The target was a BetI-type transcriptional repressor C-terminal domain-containing protein from Actinomycetes.

Target sequence: MAAALDTISGETVRDAAGHTVAVDELLRCVVQAWSEVLRNDEVRGPAAEGFEKVRASIADALRRGRAAGAVPAAVDPDRGARVVMGLLHGFLLQRVAFGLTDTTGFADDLRAGLIL

Starting minibinder sequence: DDDDDIDKEIRKLRIKILAAYFLILALLFDDDDDAEEKKREAIKNFKEAAEEYLKLLRKKRRRR

Predicted starting complex, target first:
């Protein structure tokens, strides 16, 4: 749970061959791909399904964190997951569009935002 | 004709890229035993789709 948030703030990930892949290079392609959701009705349904899978995974992680005492009991995991999605994508856009790449403490800051 | 075919392929690759992105994100929060392996495979597939996408963008520019 907390480790997943730390990974999201990282600059690289690894593929199945063990190669290091730069996150920023791939994120530009993702932002361009979002335009298809806005332009193509046939894409919107499947894209919504993929988006919901992400939300559900985050909600499950929030449930585990609440059970472990790492996430406050007042946090609704299902609603909190949408907040997490919003913050992640807001950060993505700042990073890709404006080069705002300071990821130090992002996971902690995102977690703190859920309490407010 | 050729413009339409390349545009269609570019749109297909954007869809693949977005789907791979959502899968990778979902796996980042998944604590299943095989989530890490699935994530690395999804990253490989995403990288391959992105490389093909960039090739098609260059091809479209050259046809002008």
């Amino acid at each position: 749970m907390a480790a997943a948030l730390d990974t999201i703030s990282g600059e690289t990930v690894r593929d199945a061959a063990g190669h290091t892949v730069a996150v920023d290079e791939l994120l530009r392609c993702v932002v361009q791909a979002w335009s298809e959701v806005l332009r193509n009705d046939e894409v919107r349904g499947p894209a919504a399904e993929g988006f919901e899978k992400v939300r559900a995974s985050i909600a499950d992680a929030l449930r585990r964190g609440r059970a472990a005492g790492a996430v406050p009991a007042a946090v609704d995991p299902d609603r909190g997951a949408r907040v997490v999605m919003g913050l992640l994508h807001g950060f993505l856009l700042q990073r890709v569009a404006f080069g705002l790449t300071d990821t130090t403490g992002f996971a902690d800051d995102l977690r703190a935002g859920l309490i407010l | 004709d050729d413009d339409d075919d390349i545009d269609k392929e570019i749109r297909k690759l954007r869809i693949k890229i977005l789907a791979a992105y959502f899968l990778i994100l979902a796996l980042l929060f998944d604590d299943d035993d095989d989530a890490e392996e699935k994530k690395r495979e999804a990253i490989k597939n995403f990288k391959e789709a992105a490389e093909e996408y960039l090739k098609l963008l260059r091809k479209k520019r050259r046809r002008r």

All structures and binding outcomes described here were computed predictions, and none was measured experimentally.

Trial 1 introduced F29Y+I43P into the starting design, which served as the template, and the prediction was for no real difference in affinity. At the end of binder helix 1, the more polar Y29 kept the contacts of F29 with target S57, I58, A61 and R64 but lost A4, L5 and I8. In helix 2, proline gave up the packing of I43 against target V13, R14 and D15, and nearby binder R40 lost its backbone hydrogen bond to target A16. The contacts did not explain why these losses were tolerated. The template was unchanged.

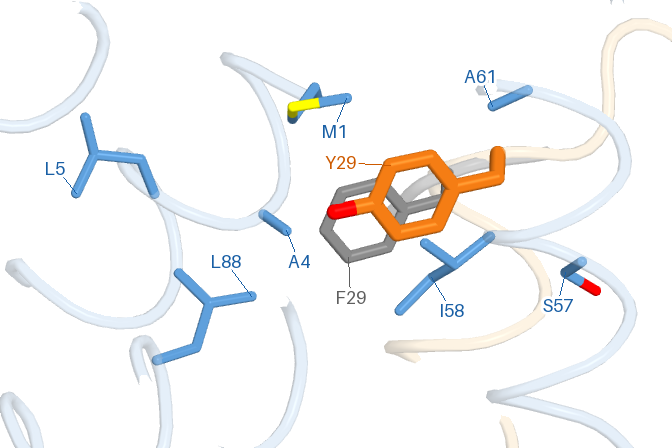
F29Y among target A4, L5, S57, I58 and A61, with the old side chain in gray, the new one in orange and target residues in blue. Only one of the repeated predictions is pictured each time, with dashes for its possible hydrogen bonds; the discussion ignores those that don't recur across predictions.

In trial 2, the R40K+K47R variant was predicted to bind about as well as the template. Both helix 2 mutations conserved positive charge. K40 lost contact with target R14 but kept the hydrogen bond to target A16, which used only backbone atoms. R47 still lay against target V21 and added a salt bridge to D15 and a hydrogen bond to H19. Such polar contacts compete with water, which may explain their lack of benefit. Neither mutation was retained.

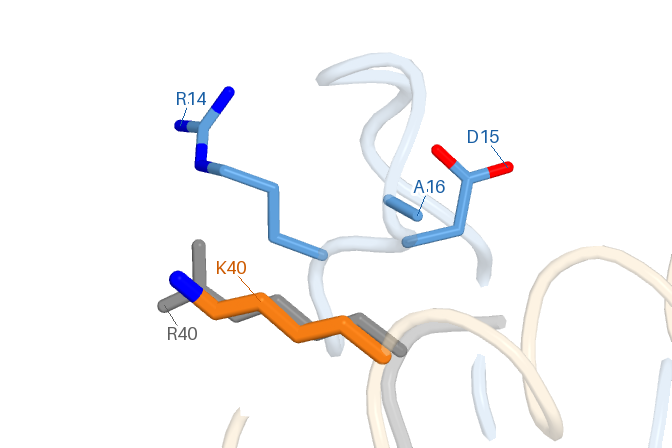
R40K beside target R14, D15 and A16.

As a result of R14H+Y21K in trial 3, predicted affinity decreased sharply. In helix 1 of the template, R14 had formed a salt bridge with target E36, while Y21 had packed against target V30 and H89 and hydrogen-bonded to the latter. The variant could not be placed reliably on the target and was discarded. Histidine is shorter than arginine and mostly neutral, and lysine puts a charge in place of an aromatic ring, so either mutation could have been responsible.

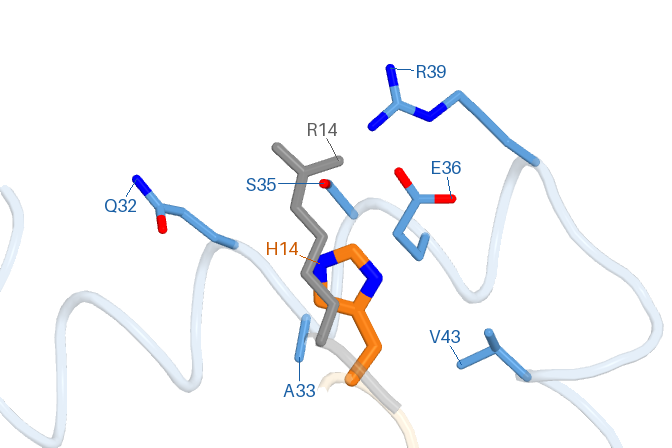
R14H with target A33, S35, E36 and R39.

Trial 4 tested R11L+F29L, for which the model indicated a loss in affinity. Binder position 11 touched target E36 with either side chain. L29 reached only target S57 and I58, losing A4, L5, I8, A61 and the backbone hydrogen bond to R64. The backbone bond from binder A26 to target S57 also disappeared. The end of helix 1 seemed less well seated, although the loss could not be assigned to either mutation alone. The template was kept.

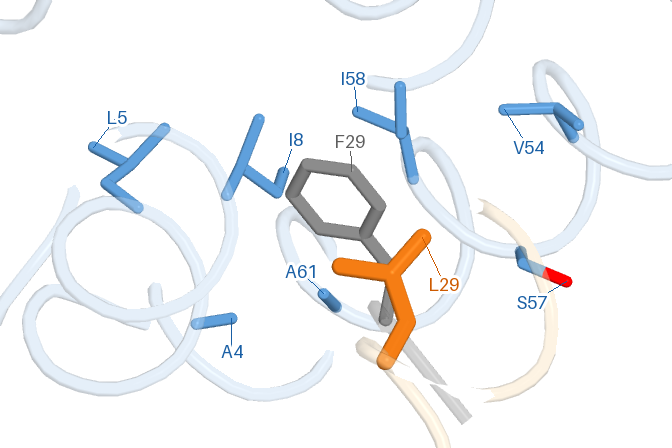
F29L among target A4, L5, I8, S57, I58 and A61.

Next to the template, the F46Y+Y53F variant of trial 5 was predicted to bind far worse. The pair added one hydroxyl to helix 2 and removed another. Y46 stayed against target L26 and V30 and gained a hydrogen bond to the L26 backbone, whereas F53 lost the hydrogen bond to target Q32 and only grazed C29 and Q32. Binder I17 and F29 also lost some packing. Either a polar group on a nonpolar patch or the missing bond to Q32 could have been costly, and the pair was dropped.

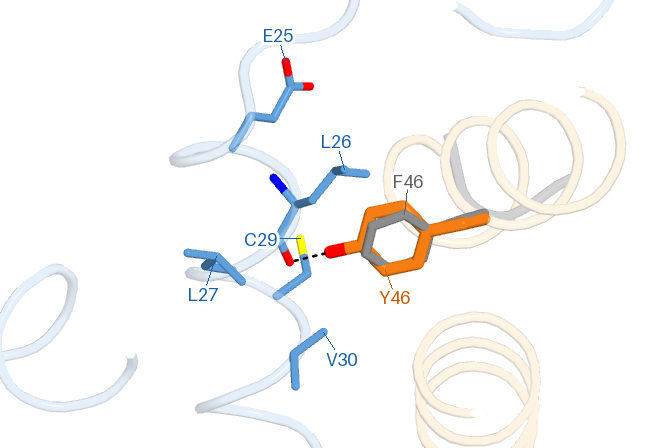
F46Y beside target L26, C29 and V30.

With F22I+R40V in trial 6, predicted affinity held. In helix 1, the smaller I22 retained target G50 and F51 but no longer reached W34, A47 or V54. V40 made no lasting contact with the target, giving up the stretch from R14 to A16. Binder L18 and Y21 both gained packing against target F51, which may have compensated for the missing ring. The template stayed as it was.

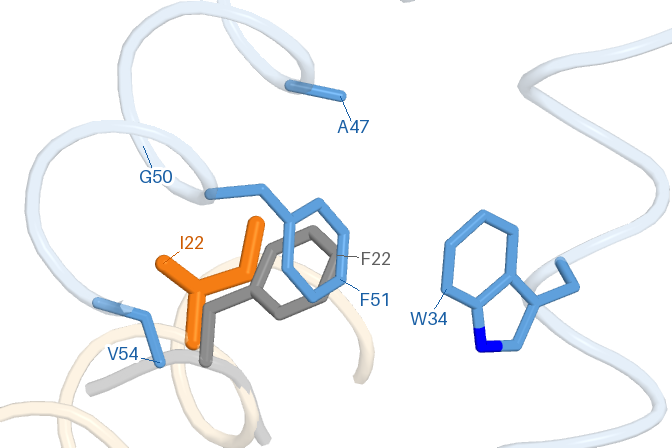
F22I with target W34, A47, G50, F51 and V54.

For E41W+Y53M in trial 7, the computed outcome was a loss in affinity. Despite its size, W41 in helix 2 touched only target A16, as glutamate had. M53 made only marginal contact with target C29 and Q32 and lacked the tyrosine's hydrogen bond, while binder I17 lost target V30 and A33. Together with trial 5, this suggested that Y53 mattered, although neither trial changed it alone. The mutations were not carried forward.

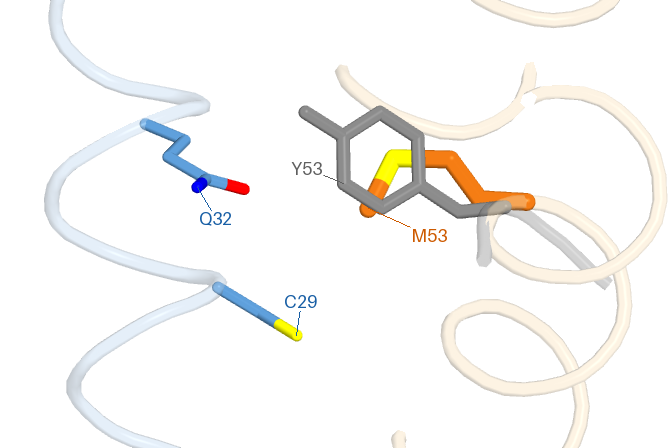
Y53M beside target C29 and Q32.

In trial 8, the L18G+R40K variant was predicted to bind far worse than the template. No dependable model of the complex emerged, and the variant was set aside. Because R40K had been tolerated in trial 2, L18G was the likelier cause. Binder L18 had rested against target W34 from the middle of helix 1, and glycine would both remove that hydrophobic contact and make the helix less stable.

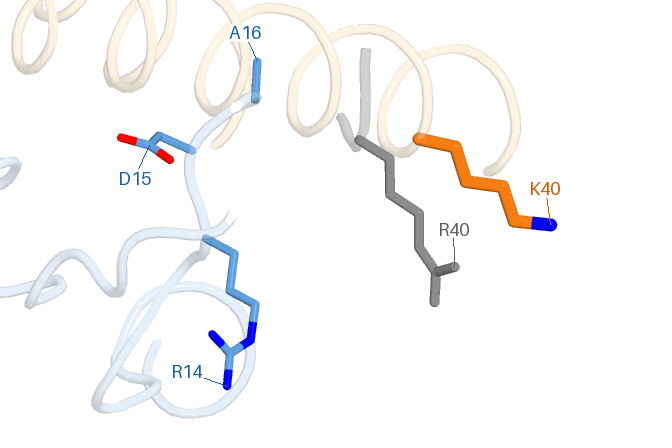
R40K near target R14, D15 and A16.

As a result of Y21L+R40Q in trial 9, modelled affinity fell steeply. The binder's placement was again too uncertain for contacts to be read, and the template was retained. Variants with lysine or valine at binder position 40 had been tolerated, so suspicion fell mainly on Y21L. Leucine is hydrophobic but offers neither the ring that lay against target V30 and H89 nor a hydroxyl for bonding to H89.

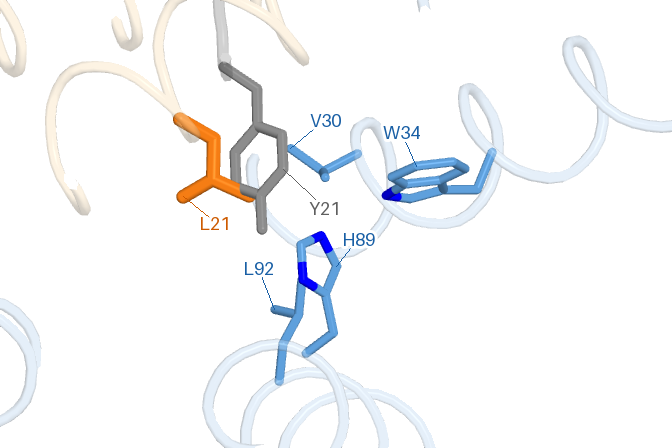
Y21L among target V30, W34, H89 and L92.

Trial 10 introduced R11H+I15F, and the prediction was a gain in affinity. Early in helix 1, R11 had simply touched target E36, whereas H11 packed against and hydrogen-bonded to both E36 and R39. F15 extended the contact of I15 with target V43 to P46 and A47, a nonpolar surface suited to a broad ring. Binder R14 exchanged its salt bridge with target E36 for a hydrogen bond to S35 and no longer lay close to the like charge of R39. Both mutations entered the template.

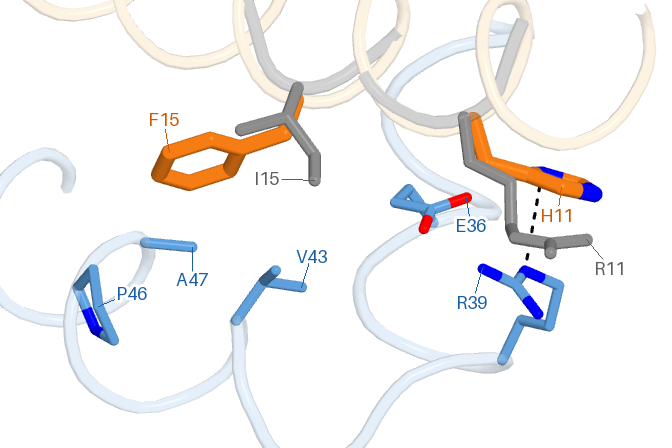
I15F and R11H with target E36, R39, V43, P46 and A47.

Next to this new template, the H11E+R14H variant of trial 11 was predicted to bind far worse. E11 lost the hydrogen bonds to target E36 and R39 and formed one to N40, but lay near the negative charge of target E42. H14 still packed against target A33 and E36, without the bond to S35. Charge repulsion was a plausible cause, as was R14H, which had also been part of the large loss in trial 3. Neither mutation was kept.

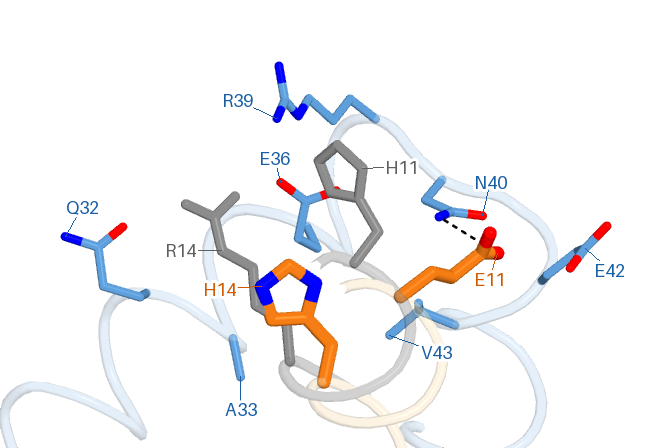
R14H and H11E with target A33, E36, R39, N40 and E42.

With D5K+H11R in trial 12, computed affinity was essentially unchanged. Position 5, near the start of helix 1, made no persistent target contact with either charge. Restoring R11 removed the histidine's hydrogen bonds to target E36 and R39, while binder R14 regained its salt bridge with E36. Since this reversion appeared to cost little, F15 was probably the main source of the gain in trial 10. The template kept D5 and H11.

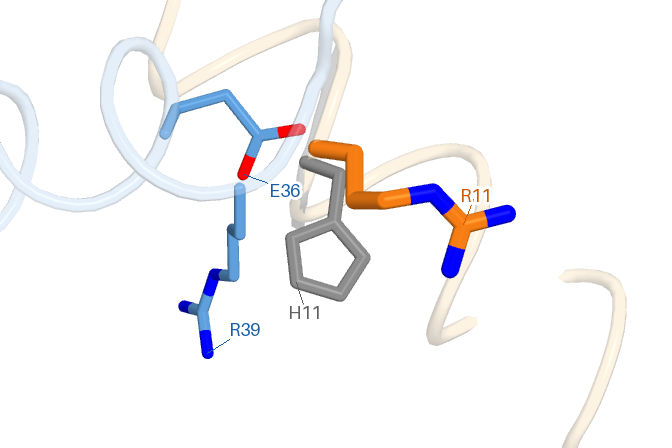
H11R beside target E36 and R39.

Trial 13 tested L28I+F29L, for which the model showed no real difference in affinity. At the end of helix 1, I28 kept target T7 but lost I8. L29 again packed only against target S57 and I58, though here it preserved the backbone hydrogen bond to R64. As in trial 1, the wide reach of F29 seemed dispensable, so the loss in trial 4 may have reflected R11L or the missing backbone bonds. The template was not replaced.

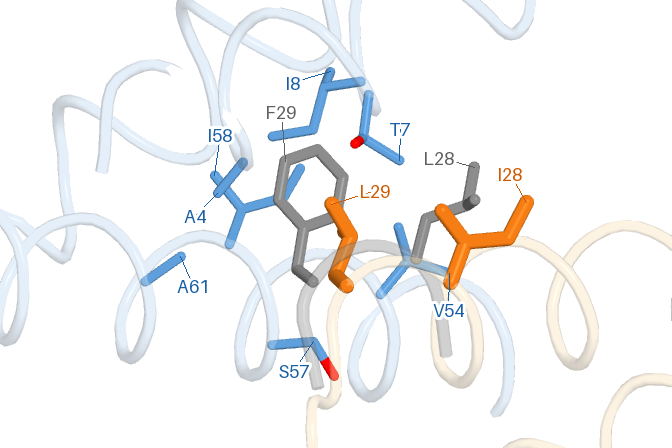
F29L and L28I among target A4, T7, I8, S57 and I58.

In trial 14, the F22E+D31G variant was expected to bind worse than the template. E22 retained only target G50 and F51, placing a carboxylate on a hydrophobic surface. In the binder's loop, G31 lost the aspartate's salt bridge with target R64. Isoleucine at position 22 had been tolerated with the same reduced contacts, which pointed to the added charge or the loop mutation more than to size alone. The variant was discarded.

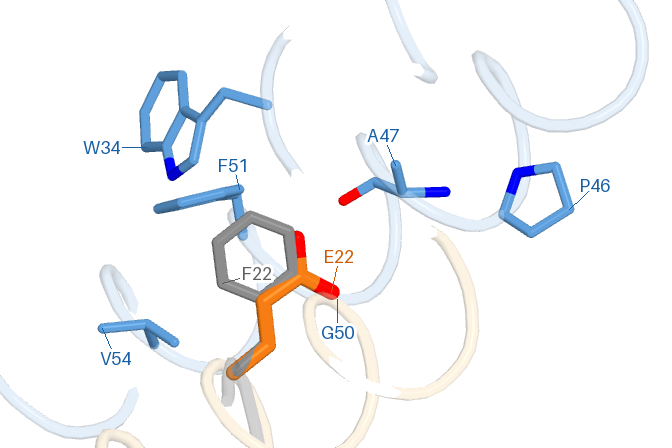
F22E with target W34, A47, G50, F51 and V54.

As a result of A19M+D30S in trial 15, predicted affinity increased. A19 in helix 1 had made no consistent target contact, but the longer, flexible methionine reached target P46 and A47, while binder F15 relinquished A47. In the loop, S30 brushed target S57 and R64, where D30 had made no stable contact. The added nonpolar packing was the more visible explanation, although an effect of removing the loop charge could not be excluded. Both mutations joined the template.

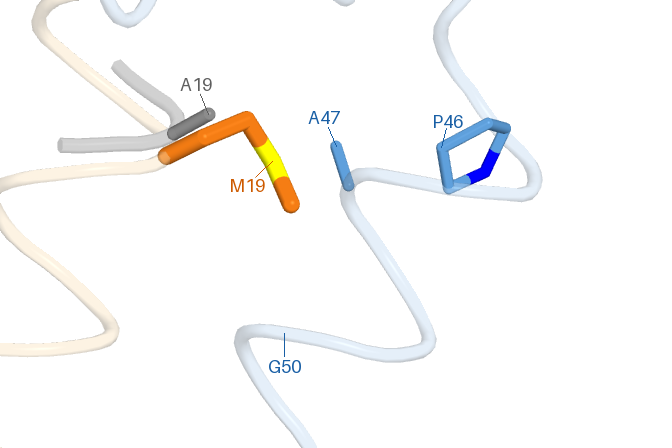
A19M beside target P46, A47 and G50.

For M19I+A50V in trial 16, the prediction was little change in affinity. The shorter, branched I19 scarcely reached target P46 and A47. In helix 2, V50 packed against target L26, which alanine had only skimmed. A small loss and a small gain may have cancelled, or neither mutation may have mattered much. The template retained M19 and A50.

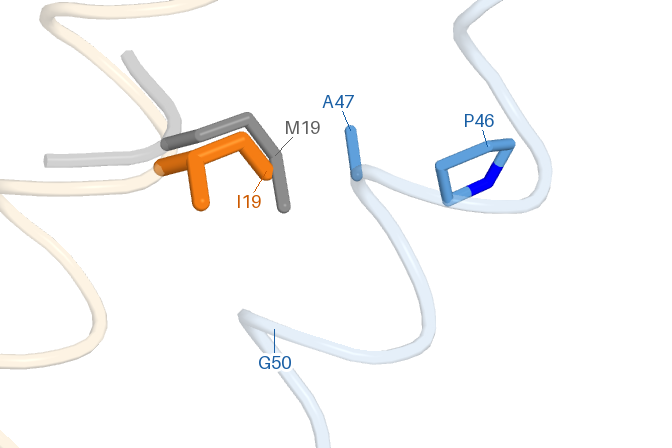
M19I beside target P46, A47 and G50.

Next to the template, the F46L+A50S variant of trial 17 was predicted to bind better. L46 covered target L26 and V30 as phenylalanine had, and S50, one turn along helix 2, made fuller contact with target C29. Binder I17 regained target V30 and binder R40 gained target R14 and D15, although binder L18 and L54 each lost some packing. A less bulky residue at position 46 may have let the helices settle more favorably, but the mutations were not tested separately. Both were carried forward.

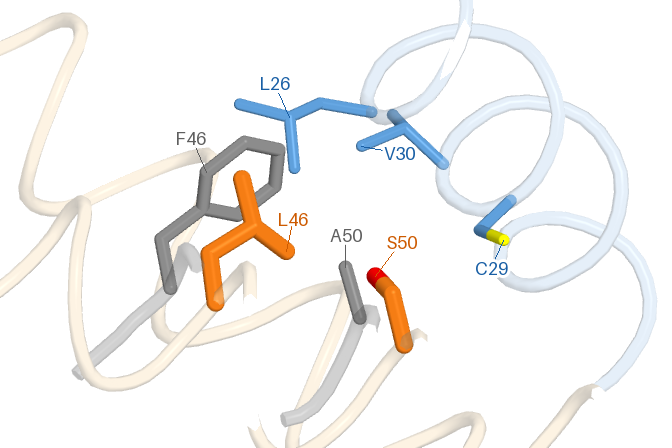
F46L and A50S with target L26, C29 and V30.

The best design overall carried R11H+I15F+A19M+D30S+F46L+A50S. It was predicted to bind far better than the starting design, and its interface was modelled with confidence.

Final minibinder sequence: DDDDDIDKEIHKLRFKILMAYFLILALLFSDDDDAEEKKREAIKNLKEASEEYLKLLRKKRRRR

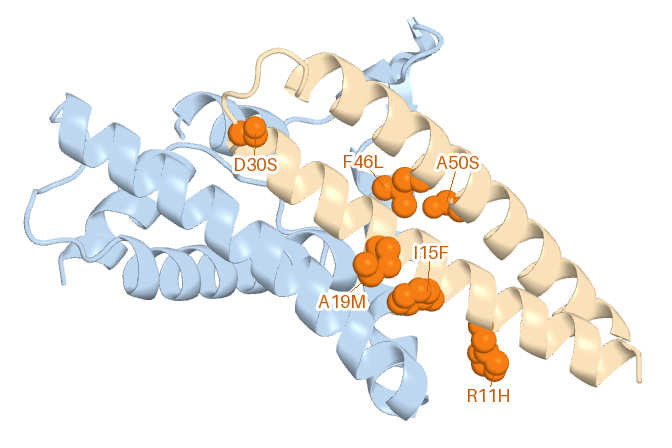
The whole final complex, with the target in pale blue, the binder in pale orange and the side chains that differ from the start as orange spheres.

Overall, the predictions favored a binder with a largely hydrophobic face on helix 1. Its core appeared to be L18 against target W34 and Y21 against target V30 and H89, with the tyrosine supplying both a ring and a hydrogen bond. Large nonpolar side chains at binder positions 15 and 19 extended this face over target V43 and P46, and position 22 accepted phenylalanine or isoleucine against target F51. On helix 2, the favored combination was L46 against target L26 and V30, a small S50 against C29, and Y53 hydrogen-bonded to Q32. The best designs also kept binder R14 beside target E36 and binder D31 paired with target R64. Binder positions 28, 29, 40, 43 and 47 were more permissive, and position 11 accepted histidine or arginine.

Because mutations were always made in pairs, the features to avoid remained inferences. The predictions disfavored variants with glycine at binder position 18, a replacement for tyrosine at 21 or 53, histidine at 14, tyrosine at 46 or glycine at 31. They likewise disfavored those with glutamate at position 11, near acidic target residues, or at position 22, on the target's hydrophobic surface.